User: What is the target, and where does the binder sit on it?

Target: MRVTVSASIMLEDYLPTTESDGQNENSERTITLDLPEASGPLDVMKAAGIPEDAAPLISLNGAVIPRSRQSEQTINEGDHLHFMPSLKGG

Starting binder: GVEVYEAENADGETQYLFRFEPGRPADAQAIKDKKGNFILVVNRPMTEEEVQEVLKALKEYLKKQ

Folding the sequences together gives this model.
Amino acid sequence: MRVTVSASIMLEDYLPTTESDGQNENSERTITLDLPEASGPLDVMKAAGIPEDAAPLISLNGAVIPRSRQSEQTINEGDHLHFMPSLKGG
Amino acid sequence: GVEVYEAENADGETQYLFRFEPGRPADAQAIKDKKGNFILVVNRPMTEEEVQEVLKALKEYLKKQ
Repeated sequence: MRVTVSASIMLEDYLPTTESDGQNENSERTITLDLPEASGPLDVMKAAGIPEDAAPLISLNGAVIPRSRQSEQTINEGDHLHFMPSLKGG
Repeated sequence: GVEVYEAENADGETQYLFRFEPGRPADAQAIKDKKGNFILVVNRPMTEEEVQEVLKALKEYLKKQ
């Protein structure tokens, strides 16, 4: 199962660098990952190299996945996941 | 226009997400700090005009709450 992954500028440095990766004109890197069937968003996060402690927001095809559903969310061939920082108000 | 929507941070606090195009990743994020100020984080380079549009959209969104 192949999915694409991008991350906001604060998390982008975690993503693996390959020559097959595209960089768009906005400096946003997109990588392609090949994952087992029935992989979820947290499996994608780990495969993308984003540490569990980052606890990022996860967007699936433009829709933010509620944190309570991240472990159960289904991922399909061709989906796009975007990782964003969890902000702290102080 | 700018779409504003909500998500929860790792501690269950509301943060705000902003995107200029539907279906795209958020272009910016914001959260209210303990002093009542907003912290704005951009997810890509943004022009001054784009930043002002985000701030205007946030103000309008909060008035509807």

Advisor: The target is a MoaD/ThiS family protein from Ectothiorhodospiraceae. The 65-residue minibinder sits against strands bearing target Leu57, His82 and Met84, nearby loops, and the C-terminal tail from Pro85 to Gly90. All structures and outcomes here come from comparing computed models, not from measurements.

User: Is the set of binder swaps p.Glu8Gln + p.Asp11Trp + p.Glu13Asn an upgrade?

Advisor: No, a large predicted downgrade from the starting design, which remains the baseline. Binder Glu8 hydrogen-bonds through its backbone to target Arg67, while binder Asp11 and Glu13 graze the tail. The variant cannot be placed reliably, so the cause is unclear.

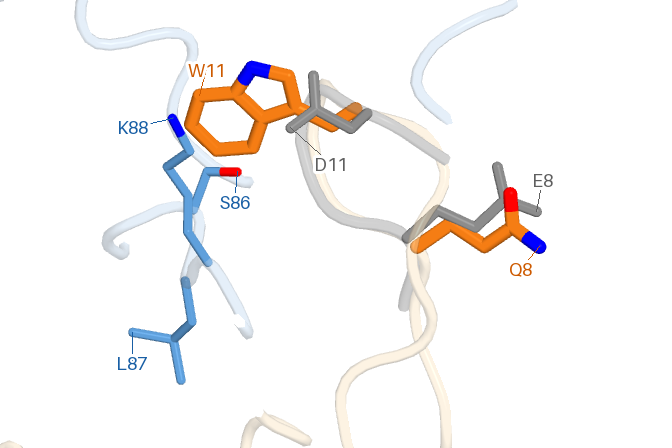
Swaps p.Glu8Gln + p.Asp11Trp are overlaid on the baseline pose, with old side chains gray, new ones orange, and target Ser86, Leu87 and Lys88 blue. Throughout, dashed lines are the polar contacts of just the one model drawn; the discussion ignores those that don't recur across predictions.

User: What's the binding outcome of p.Ile39Arg?

Advisor: A predicted reduction, so it is dropped. Binder Ile39 only brushes target Lys88, and with arginine the modelled complex is too uncertain to interpret.

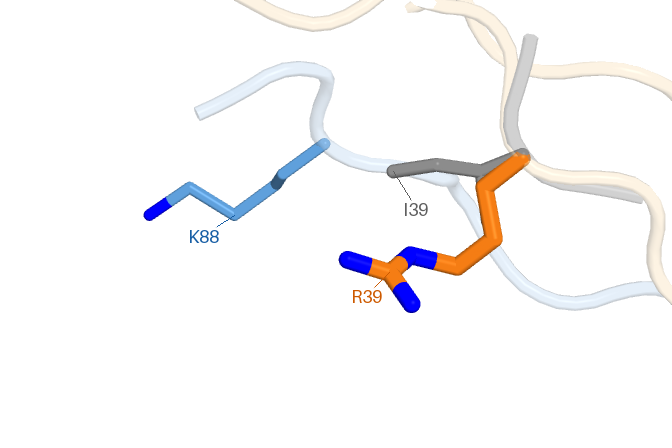
Swap p.Ile39Arg is overlaid on the baseline pose beside target Lys88.

User: Were the binder to carry p.Pro45Lys, how would it fare?

Advisor: Likely on par with the baseline, which stands. Neither residue makes lasting contact with the target from this loop.

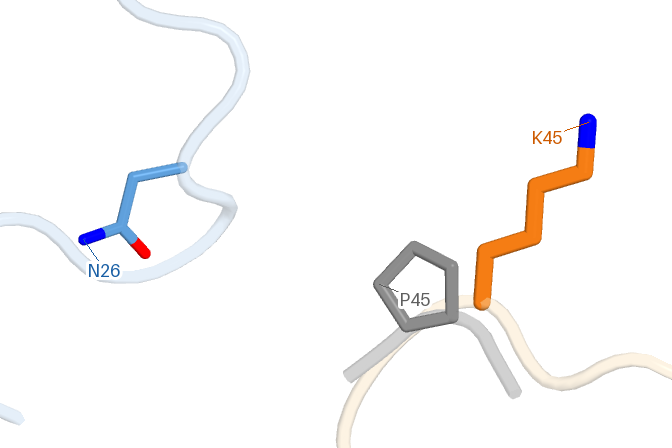
Swap p.Pro45Lys appears with target Asn26.

User: True or false: p.Thr14Ile + p.Gln15Glu + p.Ile39Lys would cost some binding.

Advisor: True, predicted binding falls, and none is kept. Of these strand residues, only binder Gln15 is well engaged, resting on target Leu57 and Leu87 and hydrogen-bonding to the latter's backbone. Glutamate would remove a hydrogen-bond donor and put charge beside two leucines, a plausible cause, though the variant's placement is uncertain and no swap is isolated.

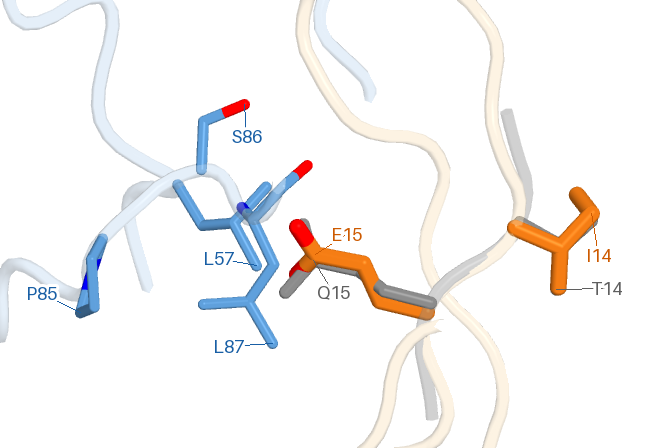
Swaps p.Thr14Ile + p.Gln15Glu are overlaid on the baseline pose near target Leu57 and Leu87.

User: Is p.Gly23Asn + p.Val42Pro + p.Pro45Lys an upgrade?

Advisor: Yes, a predicted upgrade, and the new baseline. Binder positions 23 and 42 still skim target Gly62 and Ile9 respectively, and binder Lys45 grazes target Ser27. Binder Asp33 loses its packing against target Gly89. These contacts don't explain the gain.

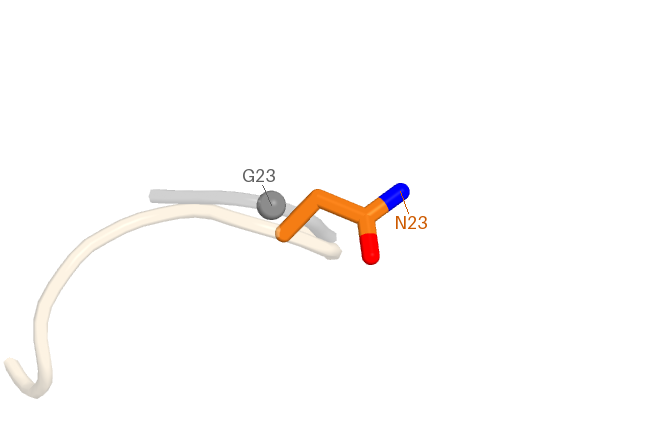
Swap p.Gly23Asn appears with no target residue close enough to draw.

User: On this baseline, what's the outcome of p.Ile39Arg?

Advisor: A predicted improvement, carried forward. Where isoleucine only brushes target Lys88, the longer arginine reaches from the binder's fourth strand to hydrogen-bond with that residue's backbone. The same swap hurts the starting design, so its value apparently depends on the swaps made since.

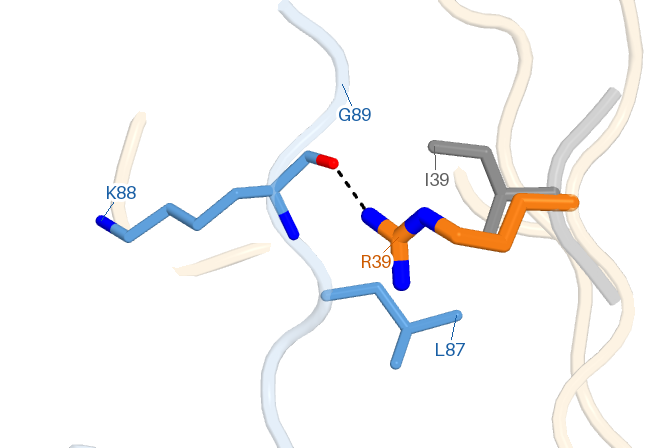
Swap p.Ile39Arg appears with target Leu87, Lys88 and Gly89.

User: How would the binder fare with p.Lys45Pro?

Advisor: Likely far worse than the baseline, so lysine stays. Binder Lys45 has no steady partner here, and proline just grazes target Ile9 and Asn26, which explains little. Since the two are about equal in the starting design, proline's rigidity may matter only in the altered binder.

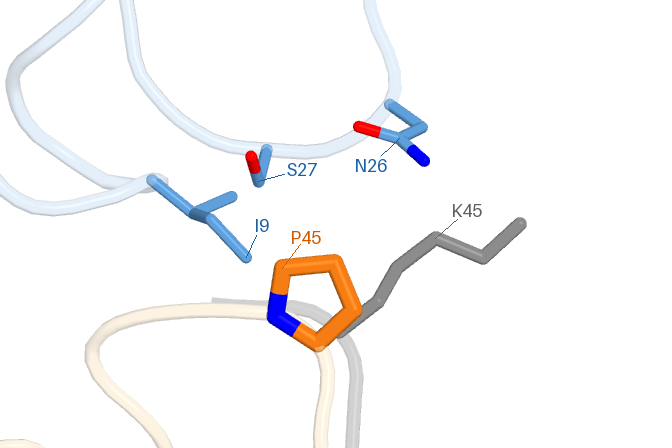
Swap p.Lys45Pro appears with target Ile9, Asn26 and Ser27.

User: True or false: p.Leu17Asp + p.Arg19Tyr + p.Ala30Arg would cost some binding.

Advisor: True, the predicted loss is large, and the baseline holds. On the binder's strands, Leu17 lies against target Leu57, Arg19 hydrogen-bonds to target Gly62's backbone, and Ala30 brushes target Leu87. The variant has no dependable placement, but new charges near those leucines or the loss of arginine's bond could be responsible.

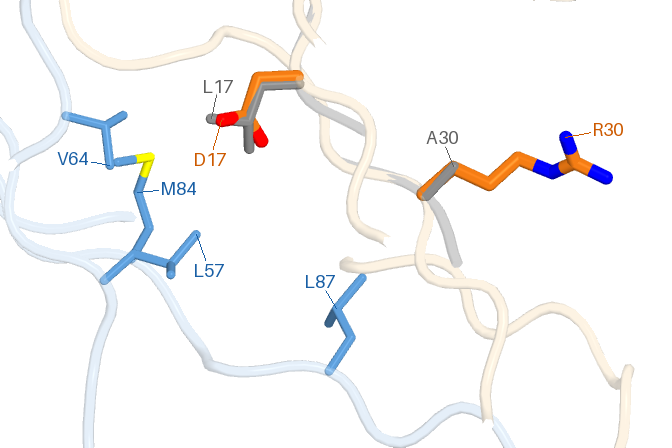
Swaps p.Leu17Asp + p.Ala30Arg are overlaid on the baseline pose near target Leu57, Val64, Met84 and Leu87.

User: Is p.Lys59Arg an upgrade?

Advisor: No, a predicted downgrade, and it is discarded. This binder helix position keeps its positive charge and has no steady target contact either way, so the interface offers no explanation.

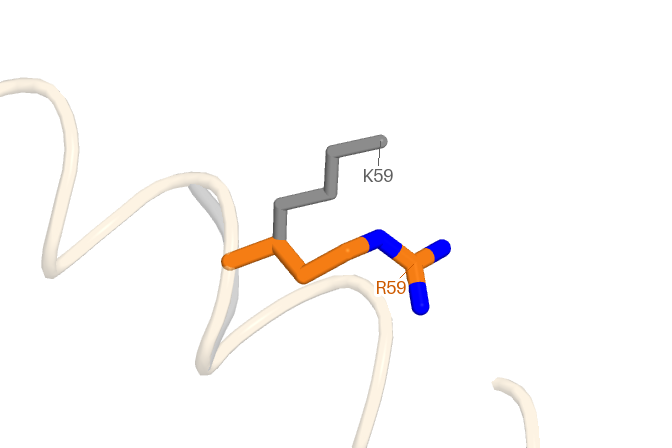
Swap p.Lys59Arg appears with no target residue in drawing range.

User: What's the binding outcome of p.Ala10Phe + p.Glu13Leu + p.Ile31Leu?

Advisor: A large predicted reduction, leaving the baseline unchanged. All three original residues hold the tail: binder Ala10's backbone hydrogen-bonds to target Ser86, binder Glu13 bonds to target Gly89's backbone, and binder Ile31 lies along target Leu87 to Gly89. No trustworthy complex emerges for the variant. Extra bulk, a lost polar group or different branching might each spoil the fit.

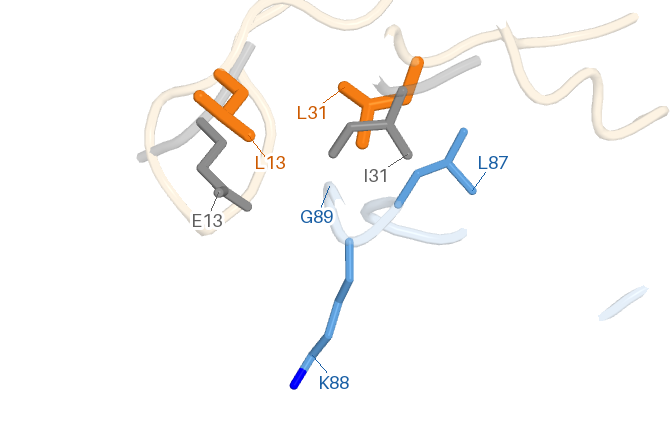
Swaps p.Glu13Leu + p.Ile31Leu appear with target Leu87, Lys88 and Gly89.

User: Were the binder to carry p.Arg24Met + p.Lys32Pro + p.Leu55Met, how would it compare?

Advisor: Likely better, and it becomes the baseline. Binder position 24 still skims target Gly62, and position 55 stays unengaged in the helix. Binder Pro32 grazes target Gly90 as well as lysine's neighbour, target Gly89, while binder Gln29 gains packing against target Met84. Proline may stiffen the strand beside the tail, but this step cannot apportion credit.

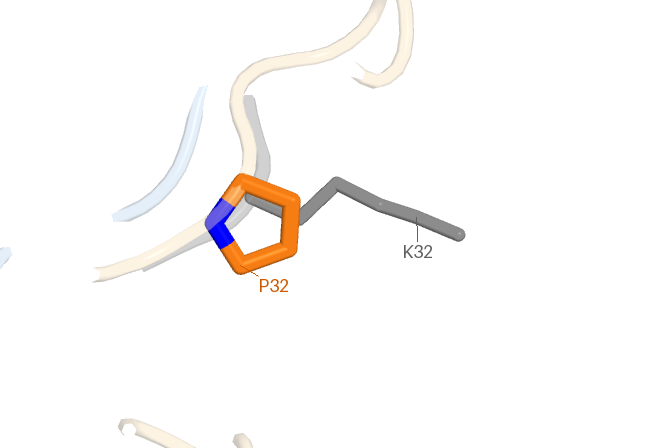
Swap p.Lys32Pro appears with no target residue near enough to include.

User: True or false: p.Ala10Gln + p.Glu49Lys + p.Lys64Ala would cost some binding.

Advisor: False; it gains predicted binding, and all three are kept. Binder Gln10 retains the loop's backbone hydrogen bond to target Ser86 and adds packing against target Ala55 and Ser86, although binder Glu8 and Asn9 lose their backbone bonds to target Arg67. Glutamine's reach may explain the gain. The two helix swaps make no steady contact, yet could contribute indirectly.

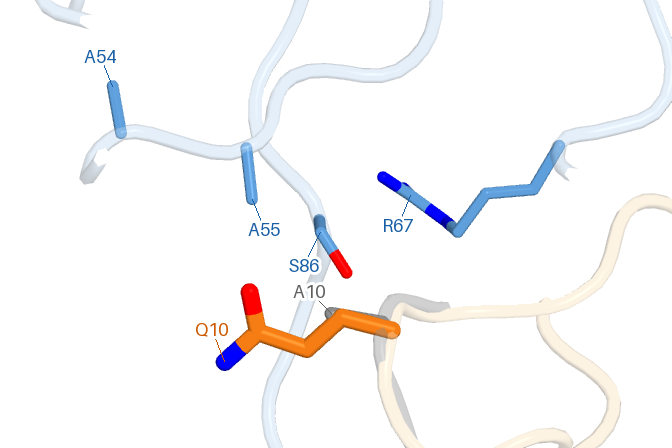
Swap p.Ala10Gln appears with target Ala54, Ala55, Arg67 and Ser86.

User: Is p.Gln10Met + p.Pro25His + p.Arg44Met an upgrade?

Advisor: No, a steep predicted downgrade, so the baseline stays. Binder Met10 keeps the backbone bond but trades packing against target Ser86 for Arg67. Binder His25 keeps proline's contact with target His82 and adds a hydrogen bond to target Glu28, while position 44 still grazes target Ile9. Binder Glu13 and Met24 also gain contacts, but binder Ala26 and Gln29 lose their packing against target Met84. What is lost may matter more than what is added.

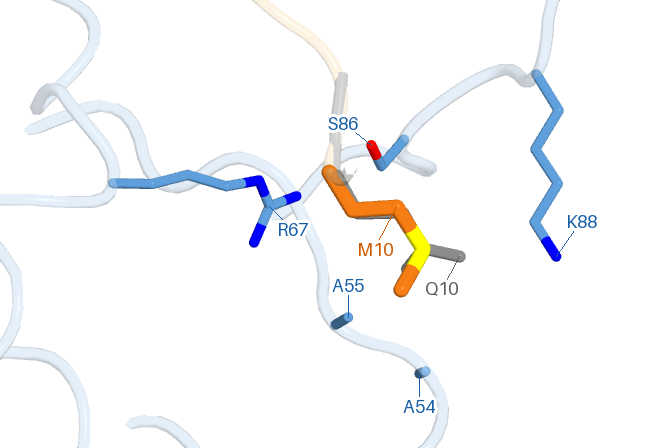
Swap p.Gln10Met appears with target Ala55, Arg67 and Ser86.

User: What's the binding outcome of p.Gln10Tyr + p.Gln15Trp + p.Arg19Leu?

Advisor: A sharp predicted reduction, and none is retained. Binder Gln10 nestles against target Ala55 and Ser86, while binder Gln15 and Arg19 hydrogen-bond to the backbones of target Leu87 and Gly62. The variant's position is unresolved, but aromatic rings may crowd the tail, and leucine's side chain cannot replace arginine's bond.

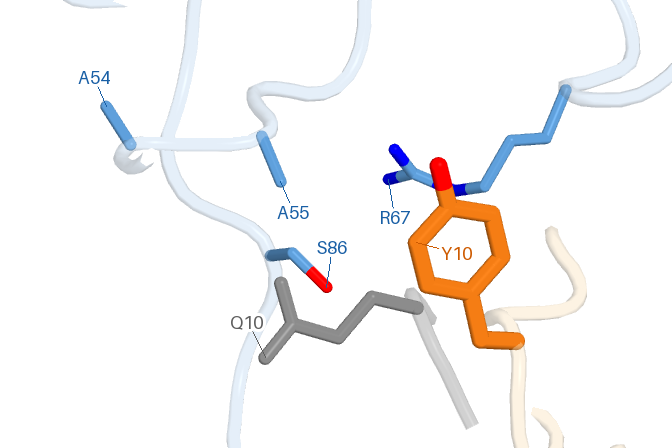
Swap p.Gln10Tyr is overlaid on the baseline pose near target Ala55, Arg67 and Ser86.

User: How would a binder carrying p.Arg19His + p.Gln29Asp + p.Ala30Val fare?

Advisor: Likely far worse, so the baseline remains. Binder Gln29 lies against target Met84, Pro85 and Leu87 and hydrogen-bonds to Pro85's backbone, whereas aspartate is shorter, charged and lacks a donor. Histidine may fall short of target Gly62, and valine adds bulk near target Leu87. Without a reliable model of the variant, these remain guesses.

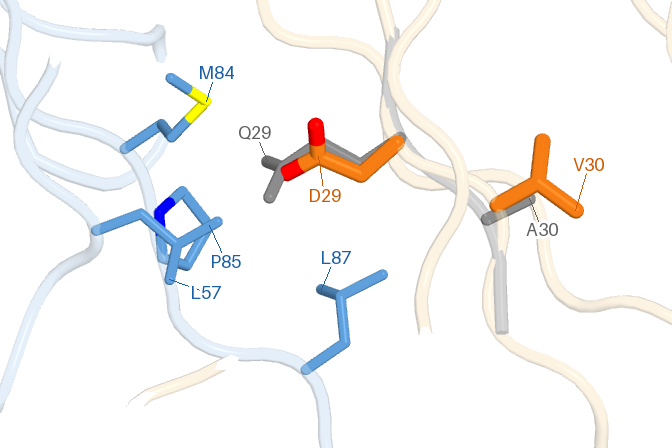
Swaps p.Gln29Asp + p.Ala30Val are overlaid on the baseline pose near target Met84, Pro85 and Leu87.

User: True or false: p.Arg19Phe + p.Ala30Val + p.Asn43Gln would cost some binding.

Advisor: True, a heavy loss is predicted, and the swaps are dropped. Binder Asn43 rests on target Ser8 and pairs backbone to backbone with target Ile9, a fit that longer glutamine might disturb. Phenylalanine cannot supply arginine's bond to target Gly62, and valine again enlarges position 30. The variant docks too uncertainly to reveal which matters.

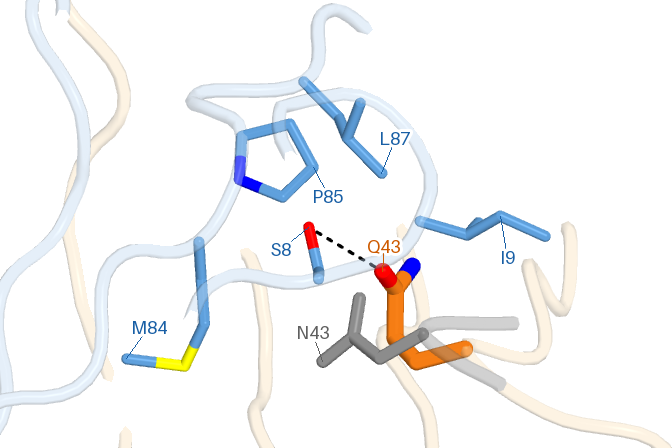
Swap p.Asn43Gln appears with target Ser8, Ile9 and Met84.

User: Which design comes out best, and what does this target want?

Advisor: The baseline from step twelve, predicted to bind far better than the start. It carries p.Ala10Gln + p.Gly23Asn + p.Arg24Met + p.Lys32Pro + p.Ile39Arg + p.Val42Pro + p.Pro45Lys + p.Glu49Lys + p.Leu55Met + p.Lys64Ala, and its complex is modelled with confidence.

Final binder: GVEVYEAENQDGETQYLFRFEPNMPADAQAIPDKKGNFRLVPNRKMTEKEVQEVMKALKEYLKAQ

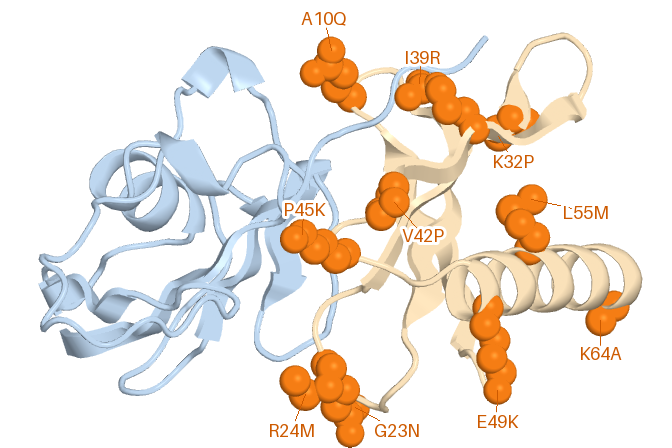
The final complex shows the target in pale blue and the binder in pale orange, with changed side chains as orange spheres.

The predictions favor a binder that holds the target's tail by its backbone, which suits a stretch ending in two glycines. That calls for hydrogen-bond donors: binder Asn9 and Gln15 for target Leu87, binder Gln29 for target Pro85, and, in the right background, binder Arg39 for target Lys88. Binder Gln10 and Pro32 add bonds from their own backbones to target Ser86 and Gly90, while hydrophobic binder Ile31 and Val41 cradle target Leu87.

Beyond the tail, the models favor a long donor, binder Arg19, for target Gly62, compact binder Pro25 and Ala26 against target His82 and Met84, and binder Asn43 beside target Ser8 and Ile9.

They disfavor acidic residues at binder positions 15, 17 and 29, aromatics at 10, and replacing Arg19, though all of that evidence comes from combined swaps. Single swaps argue for keeping binder Lys45 and Lys59 in the later designs, even though neither makes steady contact with the target.